# A minibinder against DNA polymerase III subunit chi

The target is the chi subunit of DNA polymerase III from Gammaproteobacteria.

Target sequence: MTQIDFYTLADEQEAARLDFACRLIETIWRKGHQLYVFVDDDVAVAHLDELLWAFRADSFVPHARLDSQVQAPIHVGCDEAGGTHHDVLVNLAAQIPACFSRFERVTEIITADEQVLQNKREAWRFYRQRGYPLKHHDMRR

Starting binder sequence: MRRFRKRQDDEIPQRFAARLLELYYRTGDSELAAKFKNIFKDGDKNGYSPEEALRLLEEALAEV

Backbone model:
Amino acid sequence: MTQIDFYTLADEQEAARLDFACRLIETIWRKGHQLYVFVDDDVAVAHLDELLWAFRADSFVPHARLDSQVQAPIHVGCDEAGGTHHDVLVNLAAQIPACFSRFERVTEIITADEQVLQNKREAWRFYRQRGYPLKHHDMRR
Amino acid sequence: MRRFRKRQDDEIPQRFAARLLELYYRTGDSELAAKFKNIFKDGDKNGYSPEEALRLLEEALAEV
Repeated sequence: MTQIDFYTLADEQEAARLDFACRLIETIWRKGHQLYVFVDDDVAVAHLDELLWAFRADSFVPHARLDSQVQAPIHVGCDEAGGTHHDVLVNLAAQIPACFSRFERVTEIITADEQVLQNKREAWRFYRQRGYPLKHHDMRR
Repeated sequence: MRRFRKRQDDEIPQRFAARLLELYYRTGDSELAAKFKNIFKDGDKNGYSPEEALRLLEEALAEV
């Protein structure tokens, strides 16, 4: 059954949320997992694609846009149907994608931004009401 | 779709990234891929143009 992991950051800035996401994506990939990173729209896809390229100068994080049809262990997209990966979904979008239950793990990331907080409280309730195992990682320490 | 004869998707940065991913898949070597990424990103400091960095990457791909 899909395991849901929530990470809570002290920062309210979306840039800090995306930097944390890039580092988490690299960590998950280095453990041998394949990932789908779901974002709101094509503008967010282009932005995250650039961030994964640039966030760590001394590293290569192998990724591609889902819609490019290029094979990679990490795909970035805004398609709710998802691709072929089933290990980890990293959800950076406001909505929970329809494909979420096909993954072994789903990651949600919360900041101090009020809109993100409200959105992710609703996501937590959604998963809890459906009986998904939930784990909270408090990174504010 | 004939108006797509311009090769905007062949821009050197995008082509370099795609070929770098292929090098990673053929070798399984993320450290080698990171070295080529650094040649491309820091090429001006190291005397490499973007075109030279791409040529070096294509030469490496031809050997694997």

Nothing here has been measured: all structures and all effects on binding are computed predictions.

## The two helices and the target's aromatic surface

The first step makes two changes in helix 1 of the binder, Leu20Phe and Tyr24Lys. Leu20 rests against the target's Trp53 and Phe60, while Tyr24 hydrogen-bonds to target Trp29 and lies against that residue, Phe60 and Pro62. Predicted affinity is about the same, so the starting design remains the template, the best design so far and the basis for the next step. The variant sits differently on the target: Phe20 meets target Asp58, Ser59 and Phe60, and Lys24 forms a salt bridge with Asp58 and a hydrogen bond to its backbone. One set of contacts seems to have been traded for another of similar worth.

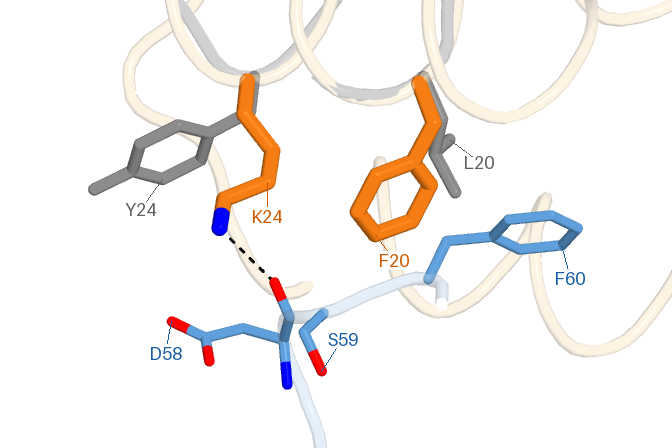
Leu20Phe and Tyr24Lys, with the old binder laid onto the new pose, old side chains in gray, new ones in orange, and target Asp58, Ser59 and Phe60 in blue. In every panel, a dashed line is a polar contact in that particular model; the text follows the consensus of the predictions, so the two can differ.

Step 2 brings Ser30Asp and Lys41Arg into helix 2. Ser30 touches target Trp29, and Lys41 only grazes target Trp53, Ala54 and Ala57. The predicted effect is neutral, and neither change is kept. Asp30 stays against Trp29 and pairs with target Arg30, while Arg41 leans on Ala57. The new salt bridge may do little more than repay the cost of taking its charges out of water.

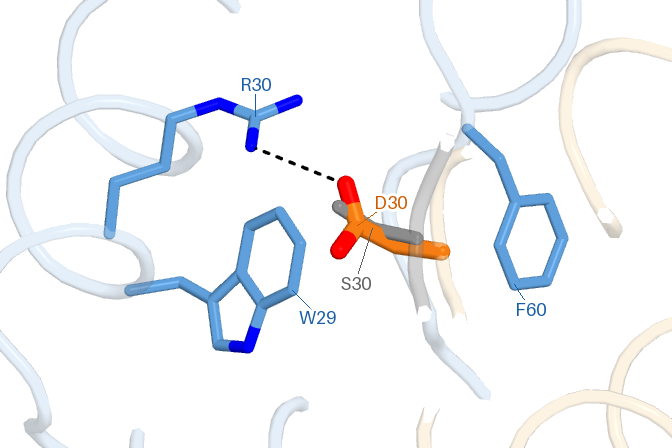
Ser30Asp beside target Trp29, Arg30 and Phe60.

## The N-terminal loop and the surroundings of target Trp53

Step 3, Phe4Tyr, adds a hydroxyl to a binder loop residue that has no lasting contact with the target. Predicted affinity is essentially unchanged, and the template stands. The variant cannot be placed on the target with confidence, so no structural reading is possible.

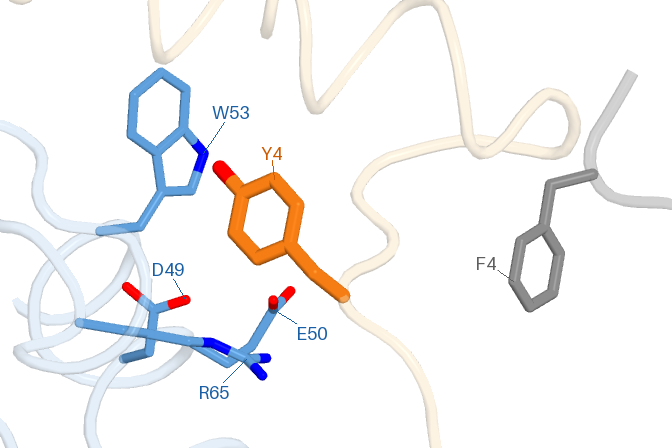
Phe4Tyr, with the variant laid onto the earlier pose, near target Asp49, Glu50, Trp53 and Arg65.

In step 4 the change is Ala17Lys, in helix 1, where the alanine's methyl group touches target Trp53. The variant is predicted to bind more tightly and becomes the template. Lys17 still lies against Trp53 and also reaches target Glu50 to form a salt bridge. Lysine probably suits this site because its hydrocarbon stem can cover an aromatic ring while its charged tip finds an acid nearby.

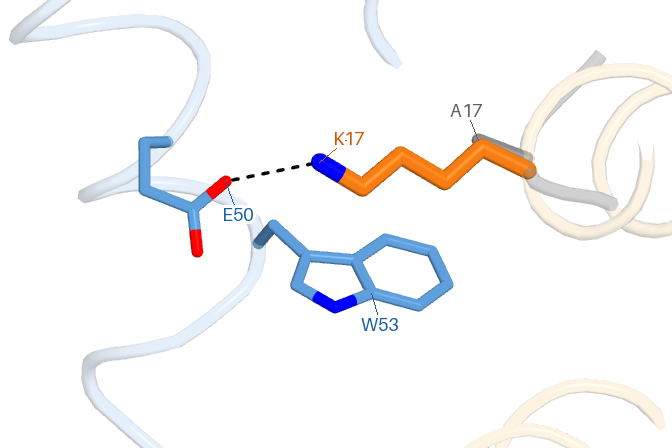
Ala17Lys with target Glu50 and Trp53.

Step 5 tries Lys41Asp, replacing the helix 2 lysine that brushes target Trp53, Ala54 and Ala57. Predicted affinity is higher, and the change is carried forward. Asp41 sits against Trp53 and hydrogen-bonds to it, while binder Lys17 switches its salt bridge from target Glu50 to Asp49. A carboxylate can accept a hydrogen bond from the indole NH, which neither lysine nor the arginine of step 2 can do with its side chain. That is a likely source of the gain.

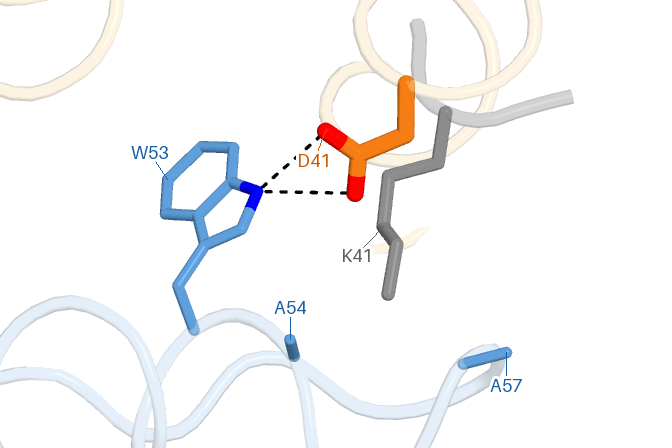
Lys41Asp with target Trp53, Ala54 and Ala57.

## The target surface from Trp53 to Pro62

Leu21Phe, step 6, enlarges a helix 1 residue that nestles against target Phe60 and Pro62. This variant is predicted to bind far more weakly, and the template keeps its leucine. No reliable pose emerges to show why. One possibility is that the site has room for a branched aliphatic group but not for a larger, rigid ring.

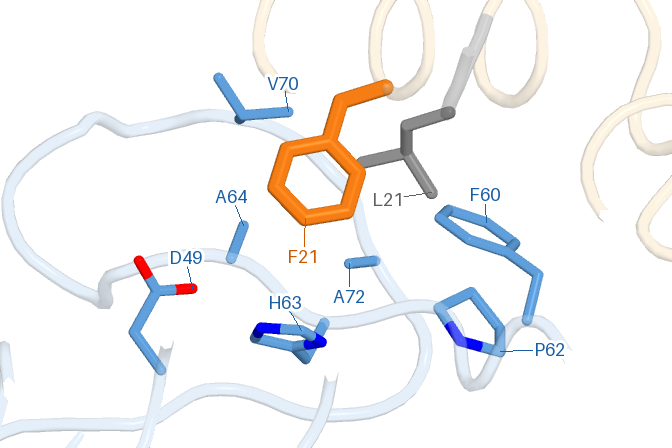
Leu21Phe among target residues including Phe60, Pro62, Val70 and Ala72.

Step 7 is Lys37Met, in helix 2. The lysine lies along target Trp53 and hydrogen-bonds to the target backbone at Trp53, Arg56 and Ser59. The predicted effect is strongly negative, and the change is dropped. Met37 touches Ser59 and Phe60 but makes none of those bonds. Trp53 also loses its contact with binder Phe16 and its hydrogen bond to binder Asp41. Methionine has much of lysine's length but nothing to donate to backbone carbonyls, which suggests that the ammonium group anchors this region and helps hold neighboring contacts in place.

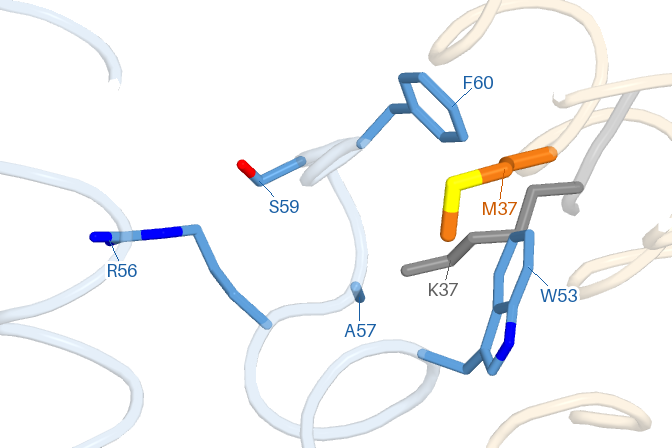
Lys37Met with target Trp53, Arg56, Ala57, Ser59 and Phe60.

Step 8 combines Ala34Trp with Lys37Gly. Ala34 touches target Ser59, one helical turn from Lys37 and its bonds to the target backbone. Predicted affinity is much lower, so the template is unchanged. The model finds no trustworthy placement for this variant. Losing the lysine could be explanation enough, given step 7, but the bulky tryptophan or glycine's tendency to loosen a helix may also contribute.

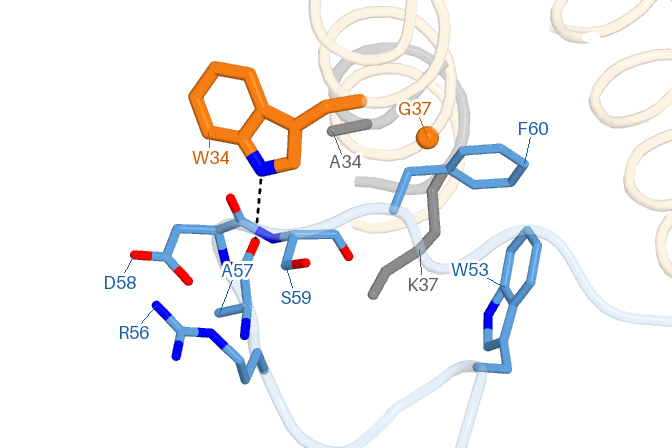
Ala34Trp and Lys37Gly with target Trp53 and the loop from Arg56 to Phe60.

In step 9, Leu20Phe is made alone, at the binder leucine that contacts target Trp53 and Phe60. The design is predicted to bind more weakly and is set aside. Phe20 touches the same two rings, and binder Gln14 gains a hydrogen bond to target Asp49, but binder Phe16 comes away from Trp53. The larger side chain may crowd its neighbor off the tryptophan. Its apparent tolerance in step 1 comes with a second change and a different pose.

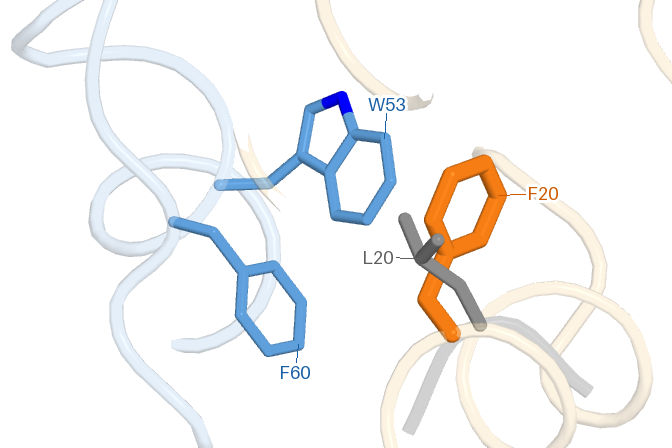
Leu20Phe with target Trp53 and Phe60.

Step 10, Phe16Arg, puts a charged side chain in place of the helix 1 ring that rests on target Trp53. The predicted effect is negative, and Phe16 stays. Arg16 finds no stable partner on the target. Although arginine can stack on tryptophan, it does not do so here, and the lost nonpolar contact is the likely cost.

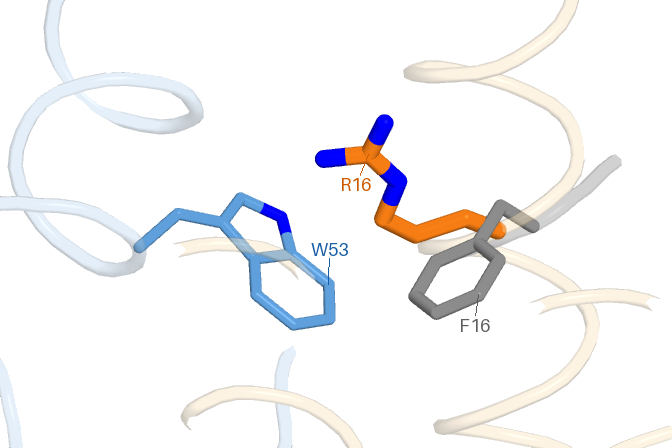
Phe16Arg beside target Trp53.

## The helix faces around target Trp29, Trp53 and Phe60

Step 11 pairs Leu21Ile with Ser30Leu. In the template, Leu21 contacts target Phe60 and Pro62, and Ser30 now only skims target Trp29, Arg30 and Phe60. The pair is predicted to bind more tightly, and both changes enter the template. Ile21 fits against target Pro62 and Ala72, Leu30 settles on Trp29, and binder Gln14 hydrogen-bonds to target Asp49. Isoleucine reshapes position 21 without the added bulk of phenylalanine, and leucine offers Trp29 more nonpolar surface than serine. Either could account for the gain, and this step does not separate them.

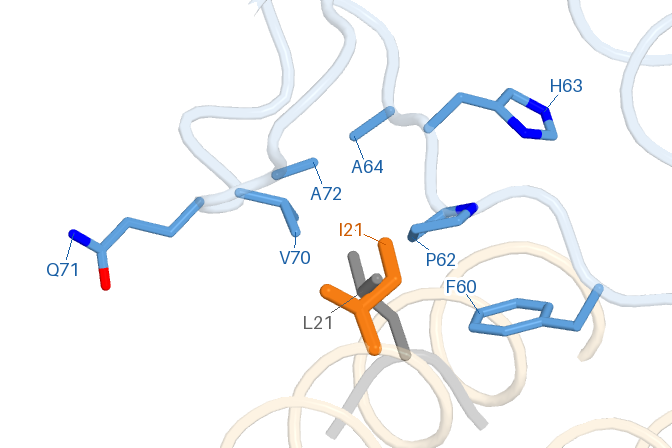
Leu21Ile among target residues including Phe60, Pro62, Val70 and Ala72.

Phe40Met, step 12, alters a helix 2 residue in glancing contact with target Trp53. Predicted affinity hardly moves, and the phenylalanine is retained. Met40 makes fuller contact with Trp53, but the cost of ordering a flexible chain may cancel the benefit.

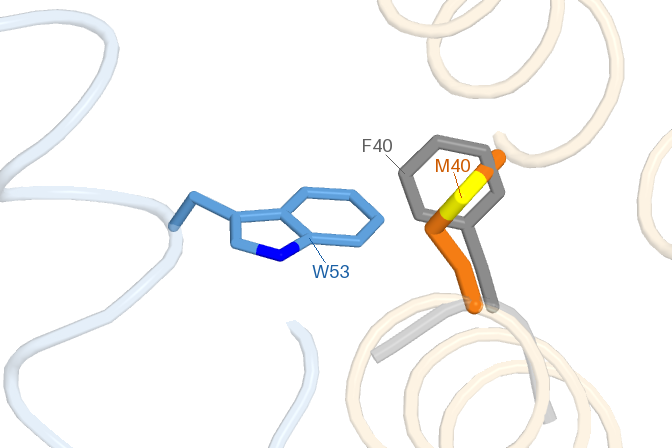
Phe40Met beside target Trp53.

Step 13 makes Arg5Ser and Ala34Val. Arg5, in the binder's N-terminal loop, has no persistent contact with the target, while Ala34 touches target Ser59. The predicted effect is positive, and both changes are adopted. Ser5 stays free of the target, whereas Val34 spreads across target Asp58, Ser59 and Phe60. Binder Tyr25 gains contact with target Pro73, although binder Lys37 gives up its bond to the backbone of target Arg56. A modestly larger side chain filling space against the target loop is the more plausible explanation, but Ala34Val is not tested alone.

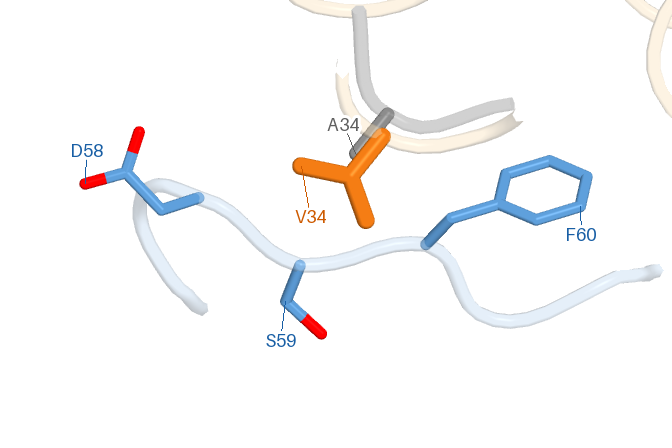
Ala34Val with target Asp58, Ser59 and Phe60.

## The binder's loop and the edges of the interface

Step 14 joins Phe4Tyr in the loop to Arg26Lys in helix 1. Neither original residue holds a contact with the target. Predicted affinity stays level, and neither change is taken up. Tyr4 just reaches target Ala46 and Glu50, probably too lightly to matter, and Lys26 preserves the positive charge without engaging the target.

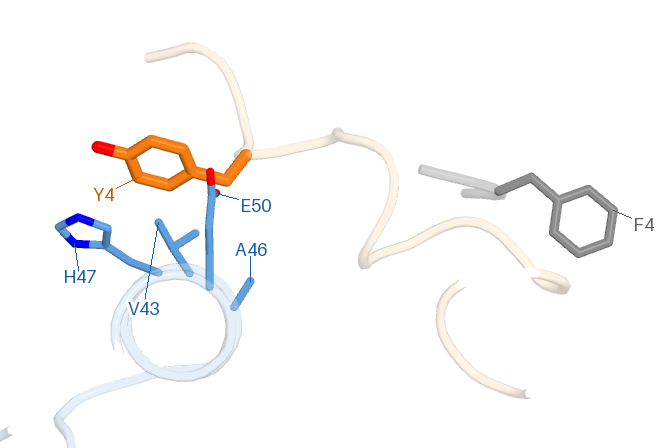
Phe4Tyr, with the old binder laid onto the new pose, near target Val43, Ala46, His47 and Glu50.

Step 15 applies Phe4Tyr by itself to the same template, where Phe4 still lacks a regular partner. The predicted effect is negligible, and the template is retained. Tyr4 makes no lasting contact this time, so its light touch in step 14 looks incidental.

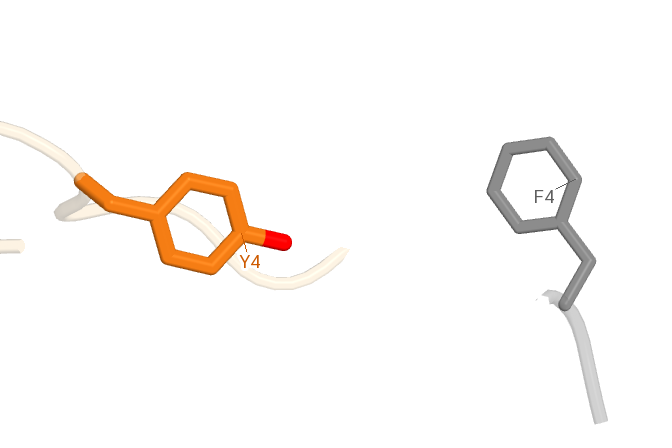
Phe4Tyr, with the old binder laid onto the new pose and no target residue close enough to draw.

Lys6Arg, step 16, exchanges one basic side chain for another at a loop position that does not engage the target. The variant is predicted to bind about as tightly as the template and is not kept. Arginine offers more hydrogen-bond donors than lysine, but they find no consistent partner on the target.

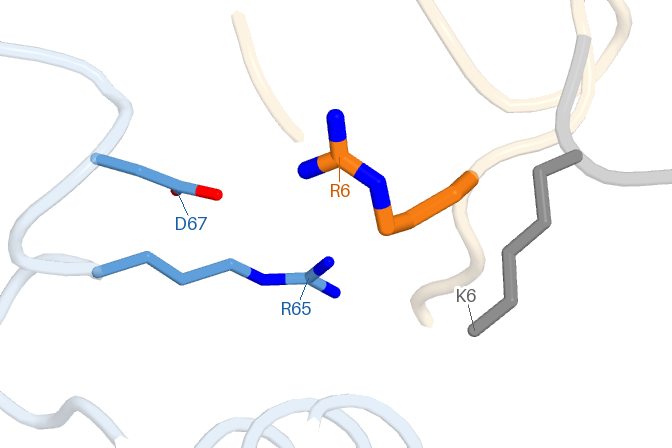
Lys6Arg, with the old binder laid onto the new pose, near target Arg65 and Asp67.

In step 17, Asp9Asn removes a negative charge from another loop residue with no settled target contact. Predicted affinity is much the same, and Asp9 remains. Asn9 is equally unengaged, which suggests that this charge matters little to recognition.

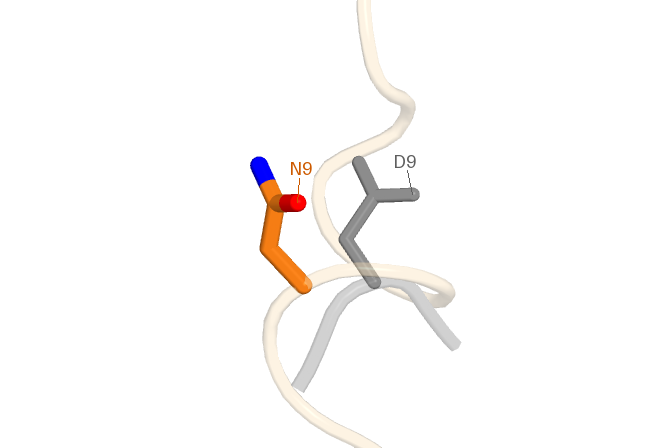
Asp9Asn, with no target residue near enough to be shown.

Step 18 combines Phe4Tyr with Leu30Glu. Phe4 has no steady partner, while Leu30 lies against target Trp29 and Phe60. The predicted effect is neutral, leaving the template as it is. Tyr4 remains uninvolved, and Glu30 forms a salt bridge with target Arg30 and a hydrogen bond to the backbone of Phe60. Binder Lys37 regains its bond to the backbone of target Arg56, but binder Ile21 leaves target Ala72, and binder Tyr25 leaves target Gln71 and Ala72. Polar gains along helix 2 appear to be offset by lost packing, much of it along helix 1.

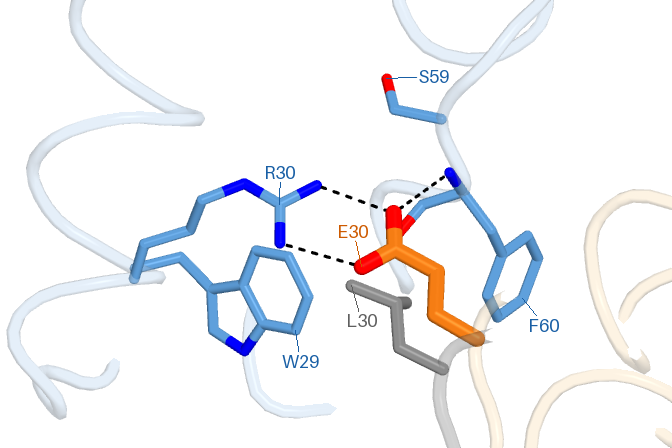
Leu30Glu with target Trp29, Arg30, Ser59 and Phe60.

## The interface as a whole

The best design is the template established in step 13, carrying Arg5Ser, Ala17Lys, Leu21Ile, Ser30Leu, Ala34Val and Lys41Asp. Its predicted affinity is far higher than that of the starting binder, and its interface is modelled with confidence.

Final binder sequence: MRRFSKRQDDEIPQRFKARLIELYYRTGDLELAVKFKNIFDDGDKNGYSPEEALRLLEEALAEV

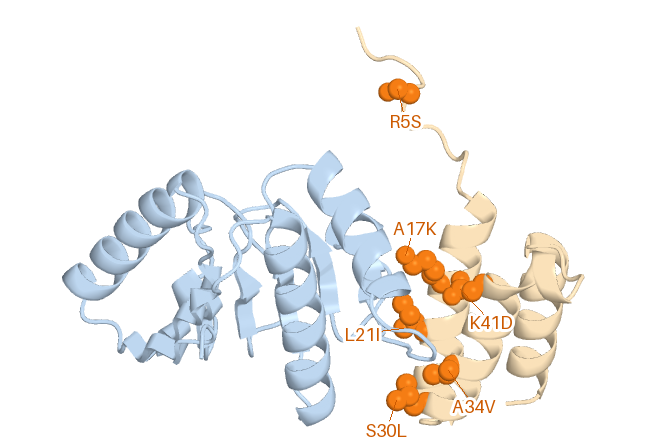
The whole final complex, with the target in pale blue, the binder in pale orange, and side chains that differ from the start as orange spheres.

The predictions favor a binder that covers the target's Trp29, Trp53, Phe60 and Pro62 with well-fitted, largely nonpolar side chains. On helix 1 this means phenylalanine at 16, leucine at 20 and a branched aliphatic residue at 21. Binder Tyr24 extends the cover over Trp29, Phe60 and Pro62, and binder Tyr25 meets the target loop from Gln71 to Pro73. On helix 2, valine at 34 fits the target loop from Asp58 to Phe60, though its support comes from a paired change. Binder position 30 is more permissive, with leucine against target Trp29 and glutamate against target Arg30 faring about equally.

The favored polar groups cluster around target Trp53: a lysine at binder position 37 to donate hydrogen bonds to the target backbone, an aspartate at 41 to accept one from the indole, and a lysine at 17 to lie along the ring and reach target Asp49 or Glu50. The predictions argue against giving up Lys37, putting phenylalanine at 20 or 21 in this binding pose, or replacing Phe16 with arginine. They show little to gain from conservative changes in the binder's N-terminal loop.